# Nanobody substitutions against a DUF1488 family protein

The target is a DUF1488 family protein from Caballeronia, possibly a single domain of it.

Target sequence: MSADQRGVTFVLASKYGSVECTILRATLEACFWLPPNADDAKTLKIFHDGADRIQAIALRKLLAHPAARLELTTADFLRG

The binder is a 126-residue nanobody.

Starting design: QVQLVESGGGLVQAGDSLRLSCAASGRTFSNYAMGWFRQALGKEREFVAVIHWKWDFTYYTDSVKGRFTISRDNAKNTVYLQMNSLKPEDTAVYYCARTGSYDAIIVGAVGYYSYWGQGTQVTVSS

In silico complex, binder last:
Amino acid sequence: MSADQRGVTFVLASKYGSVECTILRATLEACFWLPPNADDAKTLKIFHDGADRIQAIALRKLLAHPAARLELTTADFLRG
Amino acid sequence: QVQLVESGGGLVQAGDSLRLSCAASGRTFSNYAMGWFRQALGKEREFVAVIHWKWDFTYYTDSVKGRFTISRDNAKNTVYLQMNSLKPEDTAVYYCARTGSYDAIIVGAVGYYSYWGQGTQVTVSS
Repeated sequence: MSADQRGVTFVLASKYGSVECTILRATLEACFWLPPNADDAKTLKIFHDGADRIQAIALRKLLAHPAARLELTTADFLRG
Repeated sequence: QVQLVESGGGLVQAGDSLRLSCAASGRTFSNYAMGWFRQALGKEREFVAVIHWKWDFTYYTDSVKGRFTISRDNAKNTVYLQMNSLKPEDTAVYYCARTGSYDAIIVGAVGYYSYWGQGTQVTVSS
């Protein structure tokens, strides 16, 4: 798992296999209160603090739209 | 209520092999993963490898792919890390860790690992 200017890239593992995911920096800013211009260490901390919700949304997206790679956007975290 | 005990660390030469063991004690849990992390002096703890209790899933960090193999013996509640072609950069304290019960995990996210061992030192001299 790594953080860069695009966001945090991680692997989600489940009984349906593994998939590479990226949660966008914009998603972390909008949905997880990541400060603008946060460094990689702070970005990973915010990601870790939100990991349960990120995992749940990633799994939901994988099940609805199976893919080799997933990108998690603000739309994925909106109600309804 | 789960205790993890690592063993098999030691001092070896570059190119040697070691096998680490992690014995889990306490109550049996299903639907969990066990993994290995390592921490070199002055560095952050990093993910090495993970294996799931039931899923057909293993995953390795890039720097150990092809050299390290994670395996498990479910009857003994034990996980192994076979480390071949060891390099000085593999020098670290190796920690065994186990998740709680989850439908999915983020590989390498330490927050999923509720149980940790005390660590075993692996030192690889050149």

Residues are numbered sequentially along each chain, without an antibody numbering scheme. The target site combines a strand (Phe10 to Ala13), the adjoining loop (Ser14, Lys15), nearby Ser18 and a helical face running from Phe47 to Leu59. The binder's CDR2 lies by the strand and loop, while CDR3 pairs with the strand and reaches the helix.

All structures and effects on binding are computational predictions, not measurements. Each step alters the best design so far, called the reference.

## Step 1: Trp55→Gln and Val107→Trp

Which way do these substitutions shift predicted affinity?

Result: Sharply downward.

In the reference, the binder's Trp55 rests on target Ala13, Ser14 and Lys15, while Val107 lies against target Val11 and shares a backbone hydrogen bond with it. The variant has no reliable pose. Losing one large ring and crowding the strand with another could both contribute.

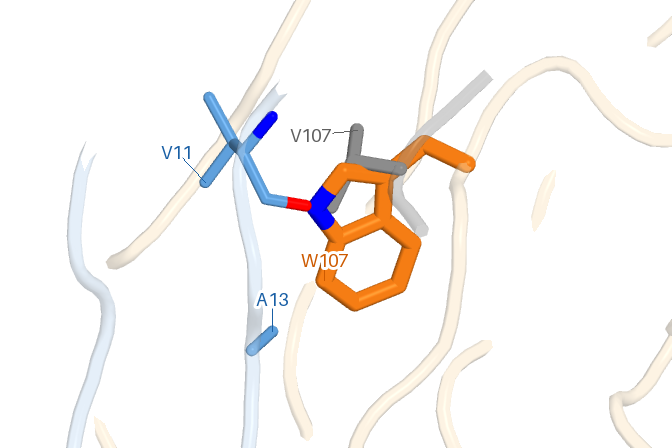
Val107→Trp near target Val11 and Ala13, with the old side chain gray, the new one orange and target residues blue. Here and below, any dashes link polar atoms that lie close in one sampled model; some don't hold up in repeat predictions, and the text doesn't count them.

## Step 2: Gly108→Arg and Tyr112→Phe

How should this variant rank against the reference in predicted binding?

Result: Far below it.

Binder Gly108 only grazes target Met1; Tyr112 meets target Gln55 and hydrogen-bonds to the Ala51 backbone. Phenylalanine lacks the hydroxyl for that bond, and arginine adds length and charge. With no dependable pose, their effects cannot be separated.

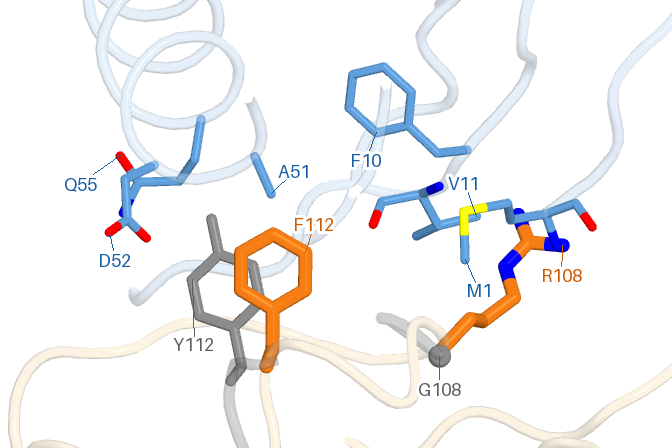
Gly108→Arg and Tyr112→Phe overlaid on the reference pose, near target Met1, Val11, Ala51 and Gln55.

## Step 3: Phe57→Trp and Tyr112→Leu

Is a gain, a loss or no change expected?

Result: A predicted gain, and this variant becomes the reference.

Binder Phe57 touched target Ala13 and Ser18. Tryptophan keeps Ala13 and, having a ring NH, adds a hydrogen bond to the Ser14 backbone. Leu112 gives up tyrosine's hydrogen bond but fits against target Ala51, Asp52 and Gln55. Binder Tyr102 and Ile106 also gain helix contacts, while Trp55 leaves Ala13. Either substitution could be responsible.

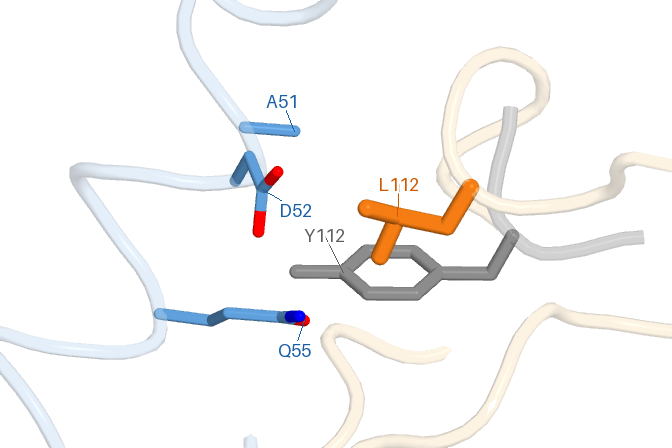
Tyr112→Leu beside target Ala51, Asp52 and Gln55.

## Step 4: Ile105→Leu and Ile106→Pro

In which direction is affinity expected to move?

Result: Steeply downward.

Binder Ile105 pairs its backbone with target Ala13, and Ile106 nestles among target Phe10, Phe47, Ala51, Ile54 and Gln55. No convincing pose survives. Proline lacks a backbone NH and could disrupt this stretch, although leucine may share the blame.

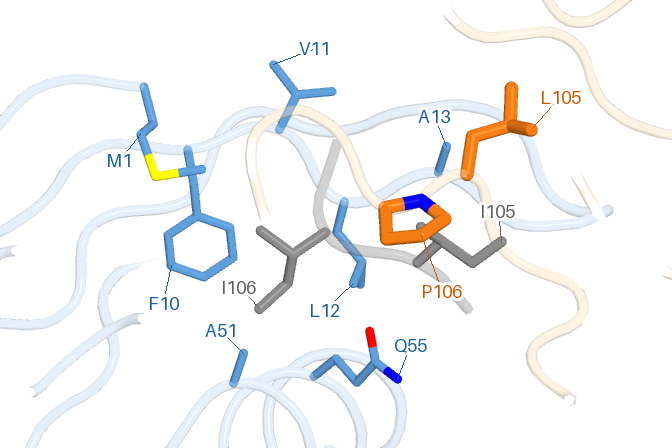
Ile105→Leu and Ile106→Pro overlaid on the reference pose, near target Phe10, Ala13, Ala51 and Gln55.

## Step 5: Tyr102→Glu and Ala109→Val

Where does this pair place in modelled binding?

Result: Below the reference.

Binder Tyr102 leaned on target Gln55, whereas glutamate finds no lasting partner. Val109 presses on target Met1 and His48, which alanine merely brushed, but binder Ile106 loses target Ala51. The new contacts apparently fail to repay the losses.

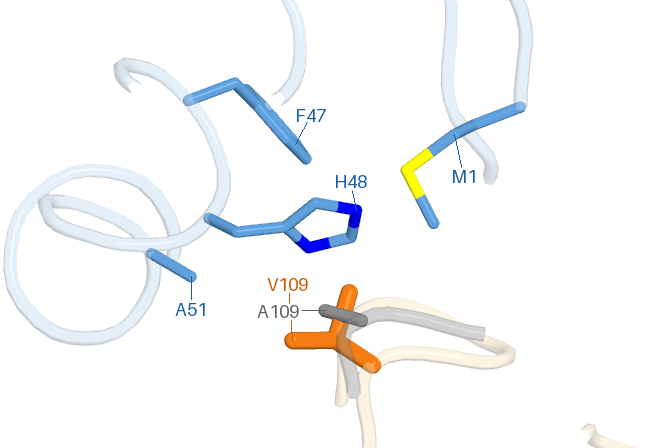
Ala109→Val among target Met1, Phe47, His48 and Ala51.

## Step 6: Tyr59→His

Gain, loss or no change in predicted binding?

Result: Gain; His59 joins Trp57 and Leu112 in the reference.

The binder's tyrosine lay against target Val11. Histidine instead forms a hydrogen bond with target Ser18. Its smaller ring, whose nitrogens can donate or accept such bonds, seems well matched to the serine hydroxyl.

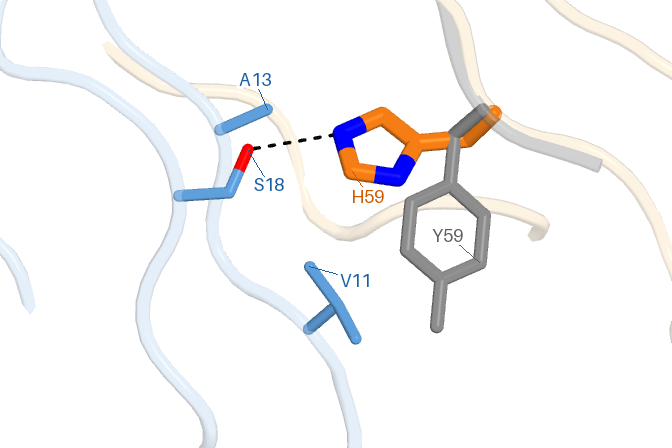
Tyr59→His near target Val11, Ala13 and Ser18.

## Step 7: Gly108→Val

Which way is affinity likely to shift?

Result: Far downward, by prediction.

Binder Gly108 only skims target Met1 and His48, yet valine alone leaves the complex without a trustworthy pose. Glycine may allow a close approach or a backbone shape that a branched residue cannot.

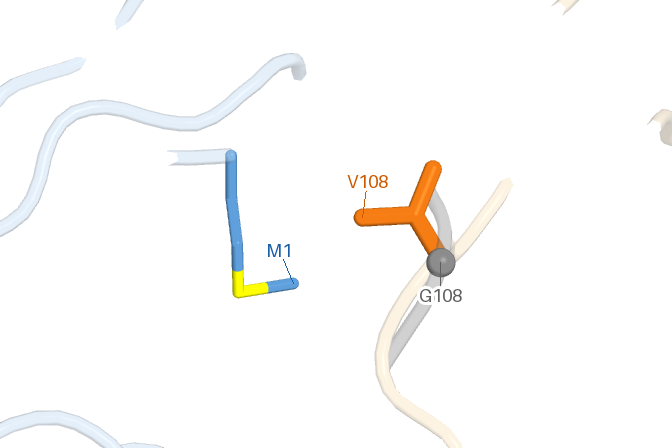
Gly108→Val overlaid on the reference pose, beside target Met1.

## Step 8: Ala104→Phe

How should this variant rank in computed binding?

Result: Well below the reference.

Like the binder's alanine, phenylalanine touches target Leu12 and Leu59 and makes a backbone hydrogen bond to Gln55. It also reaches target Ser14, but binder Ile106 loses Ala51. The ring may nudge CDR3 out of place, though the contacts hardly explain so large a drop.

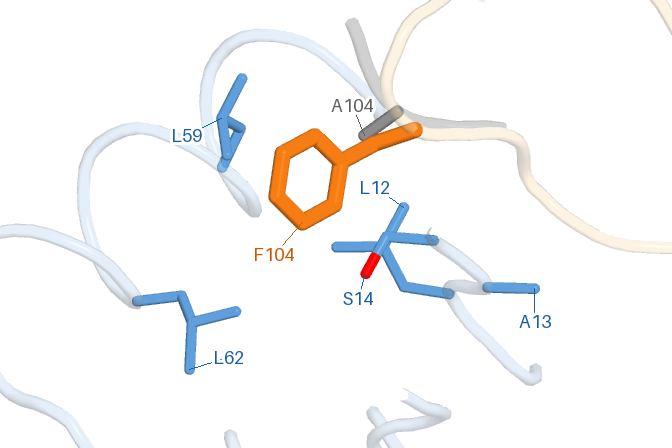
Ala104→Phe among target Leu12, Ser14, Leu59 and Leu62.

## Step 9: Ile105→Gly

Does the prediction show a gain, a loss or no change?

Result: A large loss.

Binder Ile105 bonds to target Ala13 through its backbone, which glycine could in principle also do. Yet no credible pose emerges. Isoleucine favors an extended backbone, so its side chain probably helps hold the pairing in shape.

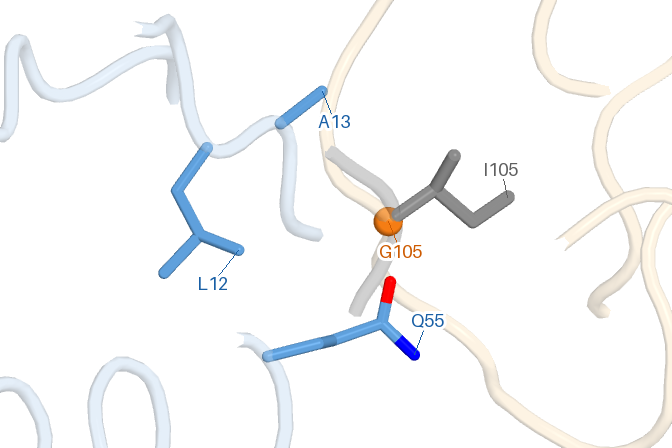
Ile105→Gly near target Leu12, Ala13 and Gln55.

## Step 10: Gly108→Met

Predict the direction in which affinity shifts.

Result: Strongly downward, as modelled.

Where glycine made only glancing contact, the binder's methionine lies against target Met1, Phe10 and Val11 and forms a backbone hydrogen bond with Met1. However, binder Trp55 and Trp57 both lose target Ser14, and Ile106 loses Ala51. Making room for this side chain seems to disturb the wider interface.

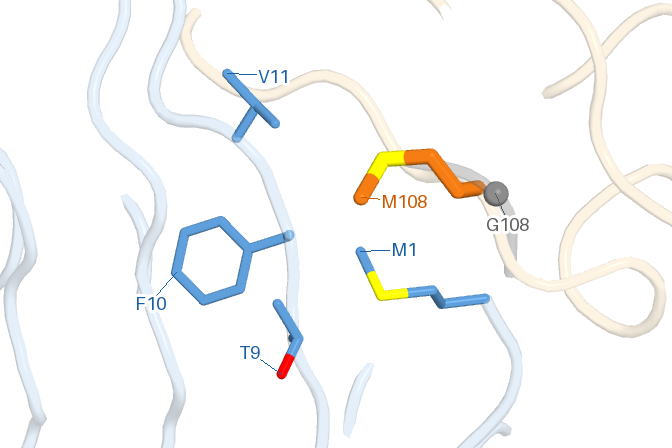
Gly108→Met near target Met1, Phe10 and Val11, with the earlier binder overlaid on the new pose.

## Step 11: Asp103→Ile and Ile106→Leu

Where is this variant expected to rank?

Result: Far below the reference.

Binder Asp103 sits at the fringe of target Ser14, Lys15 and Leu59, while Ile106 fills the hydrophobic patch by Phe10 and Phe47. The variant cannot be placed reliably. The lost charge, the shifted branch point at 106, or both may matter.

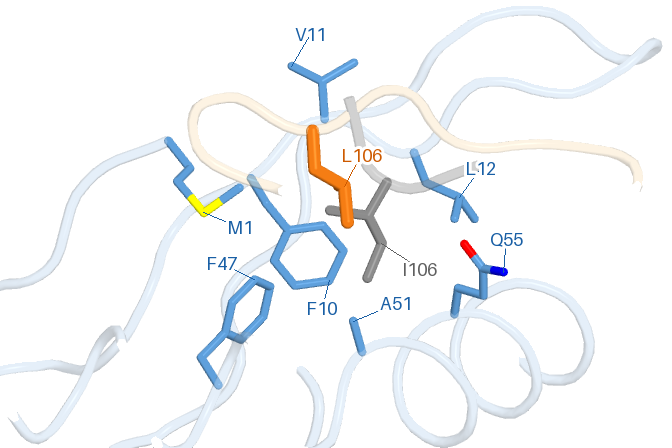
Ile106→Leu overlaid on the reference pose, among target Phe10, Phe47, Ala51 and Gln55.

## Step 12: Trp55→Ser

Gain, loss or no change in modelled affinity?

Result: Loss.

Binder Trp55 covered target Ser14 and Lys15; serine holds no steady contact. Binder Trp57 moves toward target Lys15 and Tyr16, giving up Ala13 and its hydrogen bond to Ser14. The broad ring at 55 probably both covers the loop and positions its neighbor.

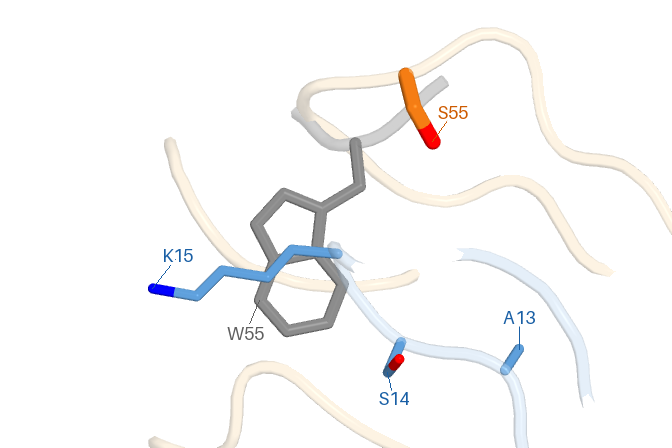
Trp55→Ser beside target Ala13, Ser14 and Lys15.

## Step 13: Val107→Leu and Val110→Tyr

Which way does computed affinity move?

Result: Downward.

Binder Leu107 keeps valine's contact and backbone bond with target Val11 and extends to Ala13. Tyr110 settles against target His48, previously only grazed. But binder Trp57 loses its hydrogen bond to target Ser14, which may outweigh the added packing.

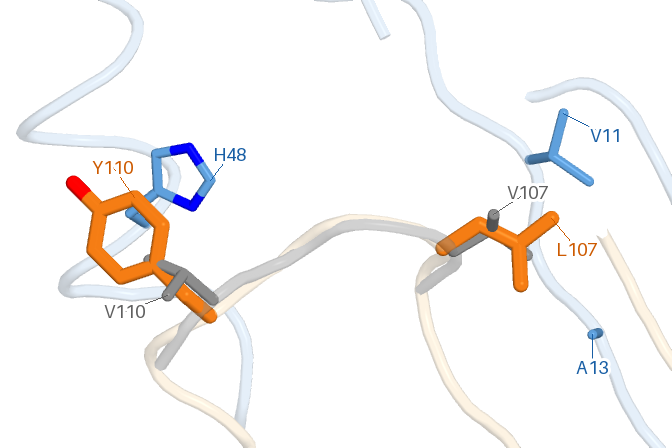
Val107→Leu and Val110→Tyr near target Val11, Ala13 and His48.

## Step 14: Ala104→Glu and Ile105→Leu

How does this pair rank in predicted binding?

Result: Far beneath the reference.

Binder Glu104 loses alanine's contacts with target Leu12 and Leu59 and its backbone bond to Gln55. Leu105 keeps the Ala13 pairing and touches Gln55. A carboxylate is a poor match for two leucines, making glutamate the likelier cause, though it is not tested alone.

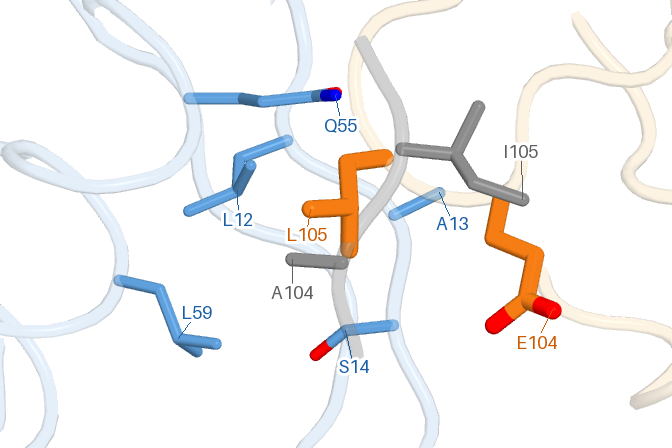
Ala104→Glu and Ile105→Leu among target Leu12, Ala13, Gln55 and Leu59.

## Step 15: Tyr102→Lys and Ala109→Leu

Should we expect a gain, a loss or no change?

Result: A large predicted loss.

Binder Lys102 drops tyrosine's contact with target Gln55, while Leu109 pushes against target Met1 and His48. Binder His59 also loses its bond to Ser18. As in step 5, a charge at 102 accompanies extra bulk at 109, so neither can be singled out.

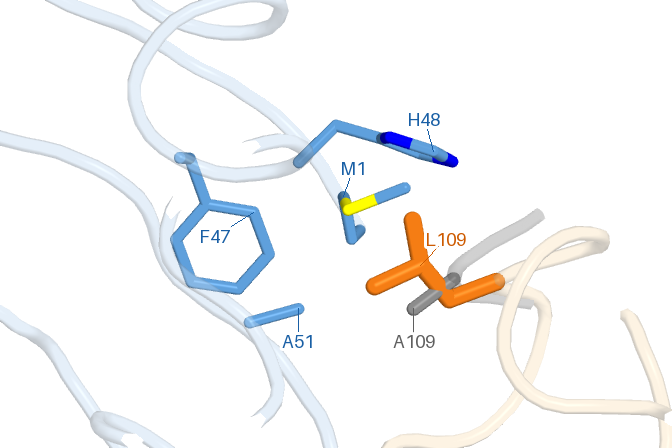
Ala109→Leu among target Met1, Phe47, His48 and Ala51.

## Step 16: Asp103→Gly and Gly108→Asn

In which direction does predicted affinity go?

Result: Sharply downward.

Both binder positions touch the target only lightly, yet the variant has no well-defined pose. The outcome fits the other replacements of Gly108, although removing the aspartate may contribute too.

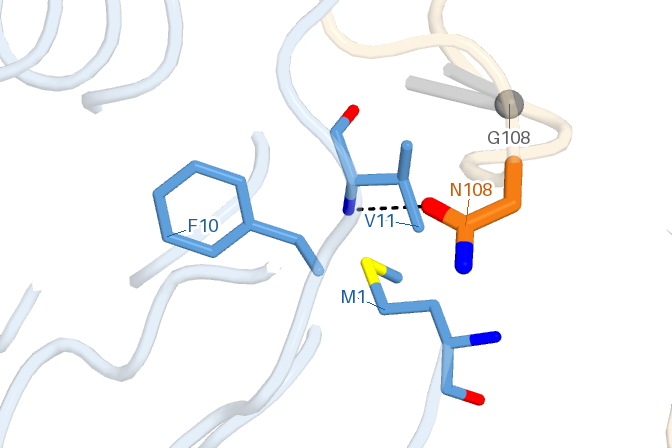
Gly108→Asn near target Met1, Phe10 and Val11.

## Step 17: Leu112→Tyr

Where does this variant stand in modelled binding?

Result: About level with the reference, which keeps Leu112.

Leucine sat against target Ala51, Asp52 and Gln55; the restored tyrosine just brushes Ala51 and Gln55. Binder Ala104 gains contacts as Tyr102 and Ile106 lose some. This tolerance suggests that Trp57 supplied much of step 3's predicted gain, though His59 has since changed the background.

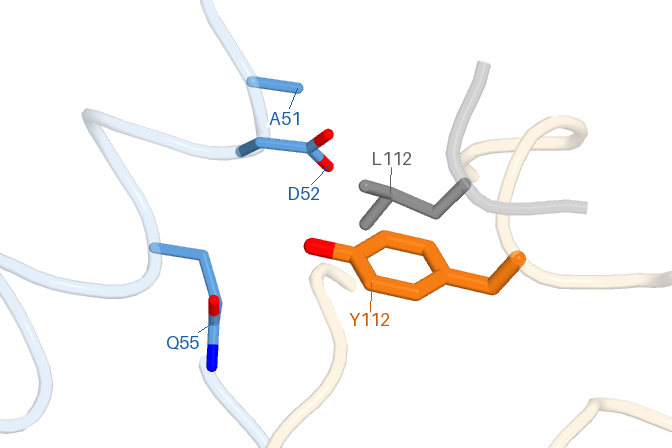
Leu112→Tyr beside target Ala51, Asp52 and Gln55.

## Step 18: Asp103→Trp

Gain, loss or no change in computed affinity?

Result: A heavy loss.

Binder Asp103 has little direct contact, but tryptophan alone leaves no dependable pose. Aspartate may shape CDR3 or complement the charge of nearby target Lys15; the contacts do not settle this.

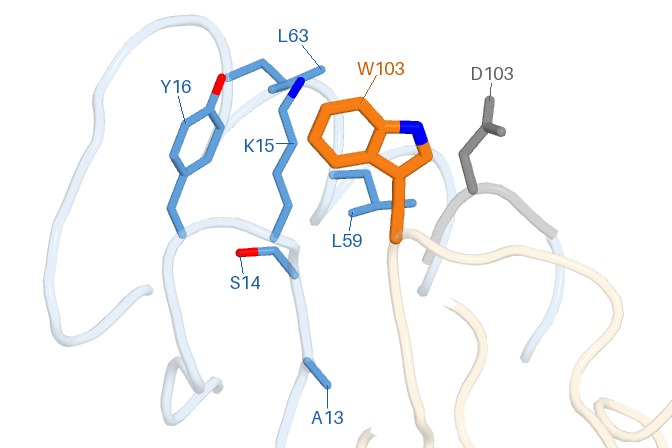
Asp103→Trp near target Ser14, Lys15, Tyr16 and Leu59.

## Step 19: Trp55→Thr and Ala109→Ser

Which way is affinity expected to shift?

Result: Far downward.

Binder Thr55 loses tryptophan's hold on target Ser14 and Lys15. Ser109 gains a hydrogen bond to target His48, but binder His59 loses its bond to Ser18. Step 12 points to the missing ring as a likely contributor, without clearing Ser109.

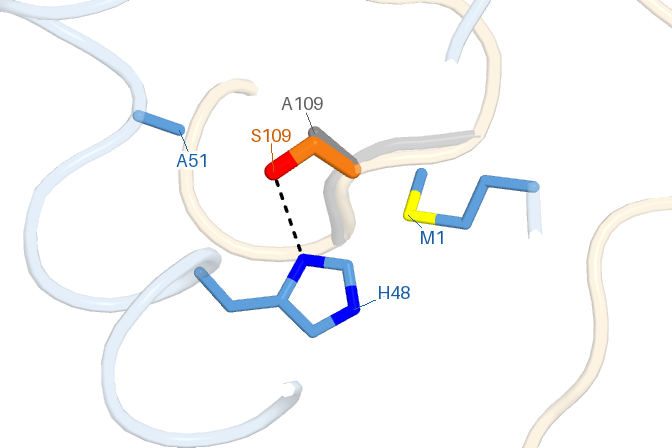
Ala109→Ser near target Met1, His48 and Ala51.

## The final design

The best design comes from step 6 and carries Phe57→Trp, Tyr59→His and Tyr112→Leu. It is predicted to bind better than the start, with a confidently modelled interface.

Final sequence: QVQLVESGGGLVQAGDSLRLSCAASGRTFSNYAMGWFRQALGKEREFVAVIHWKWDWTHYTDSVKGRFTISRDNAKNTVYLQMNSLKPEDTAVYYCARTGSYDAIIVGAVGLYSYWGQGTQVTVSS

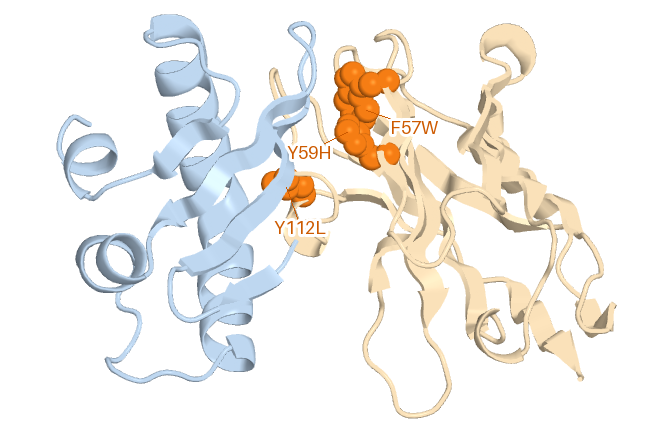
The final complex, with the target pale blue, the binder pale orange and side chains differing from the start as orange spheres.

## What this target wants

The predictions favor a CDR3 that pairs with the target strand, binder Ile105 with Ala13 and Val107 with Val11. Ile106 supplies a branched hydrophobic side chain to the patch around target Phe10 and Phe47, and small Ala104 fits by Leu12 and Leu59. Against the target helix, Tyr102 is worth keeping, while position 112 accepts leucine or tyrosine.

In CDR2, they favor a broad ring at 55 over target Ser14 and Lys15, tryptophan at 57 bonding to the Ser14 backbone, and histidine at 59 bonding to Ser18.

They disfavor replacing binder Gly108 or Asp103, enlarging Ala104, reducing Ile105 to glycine and shrinking Trp55. Charges at 102 and larger residues at 109 also fare poorly, though only in paired substitutions. A lightly contacting position is not necessarily free to change, and added contacts here often come at the expense of existing ones.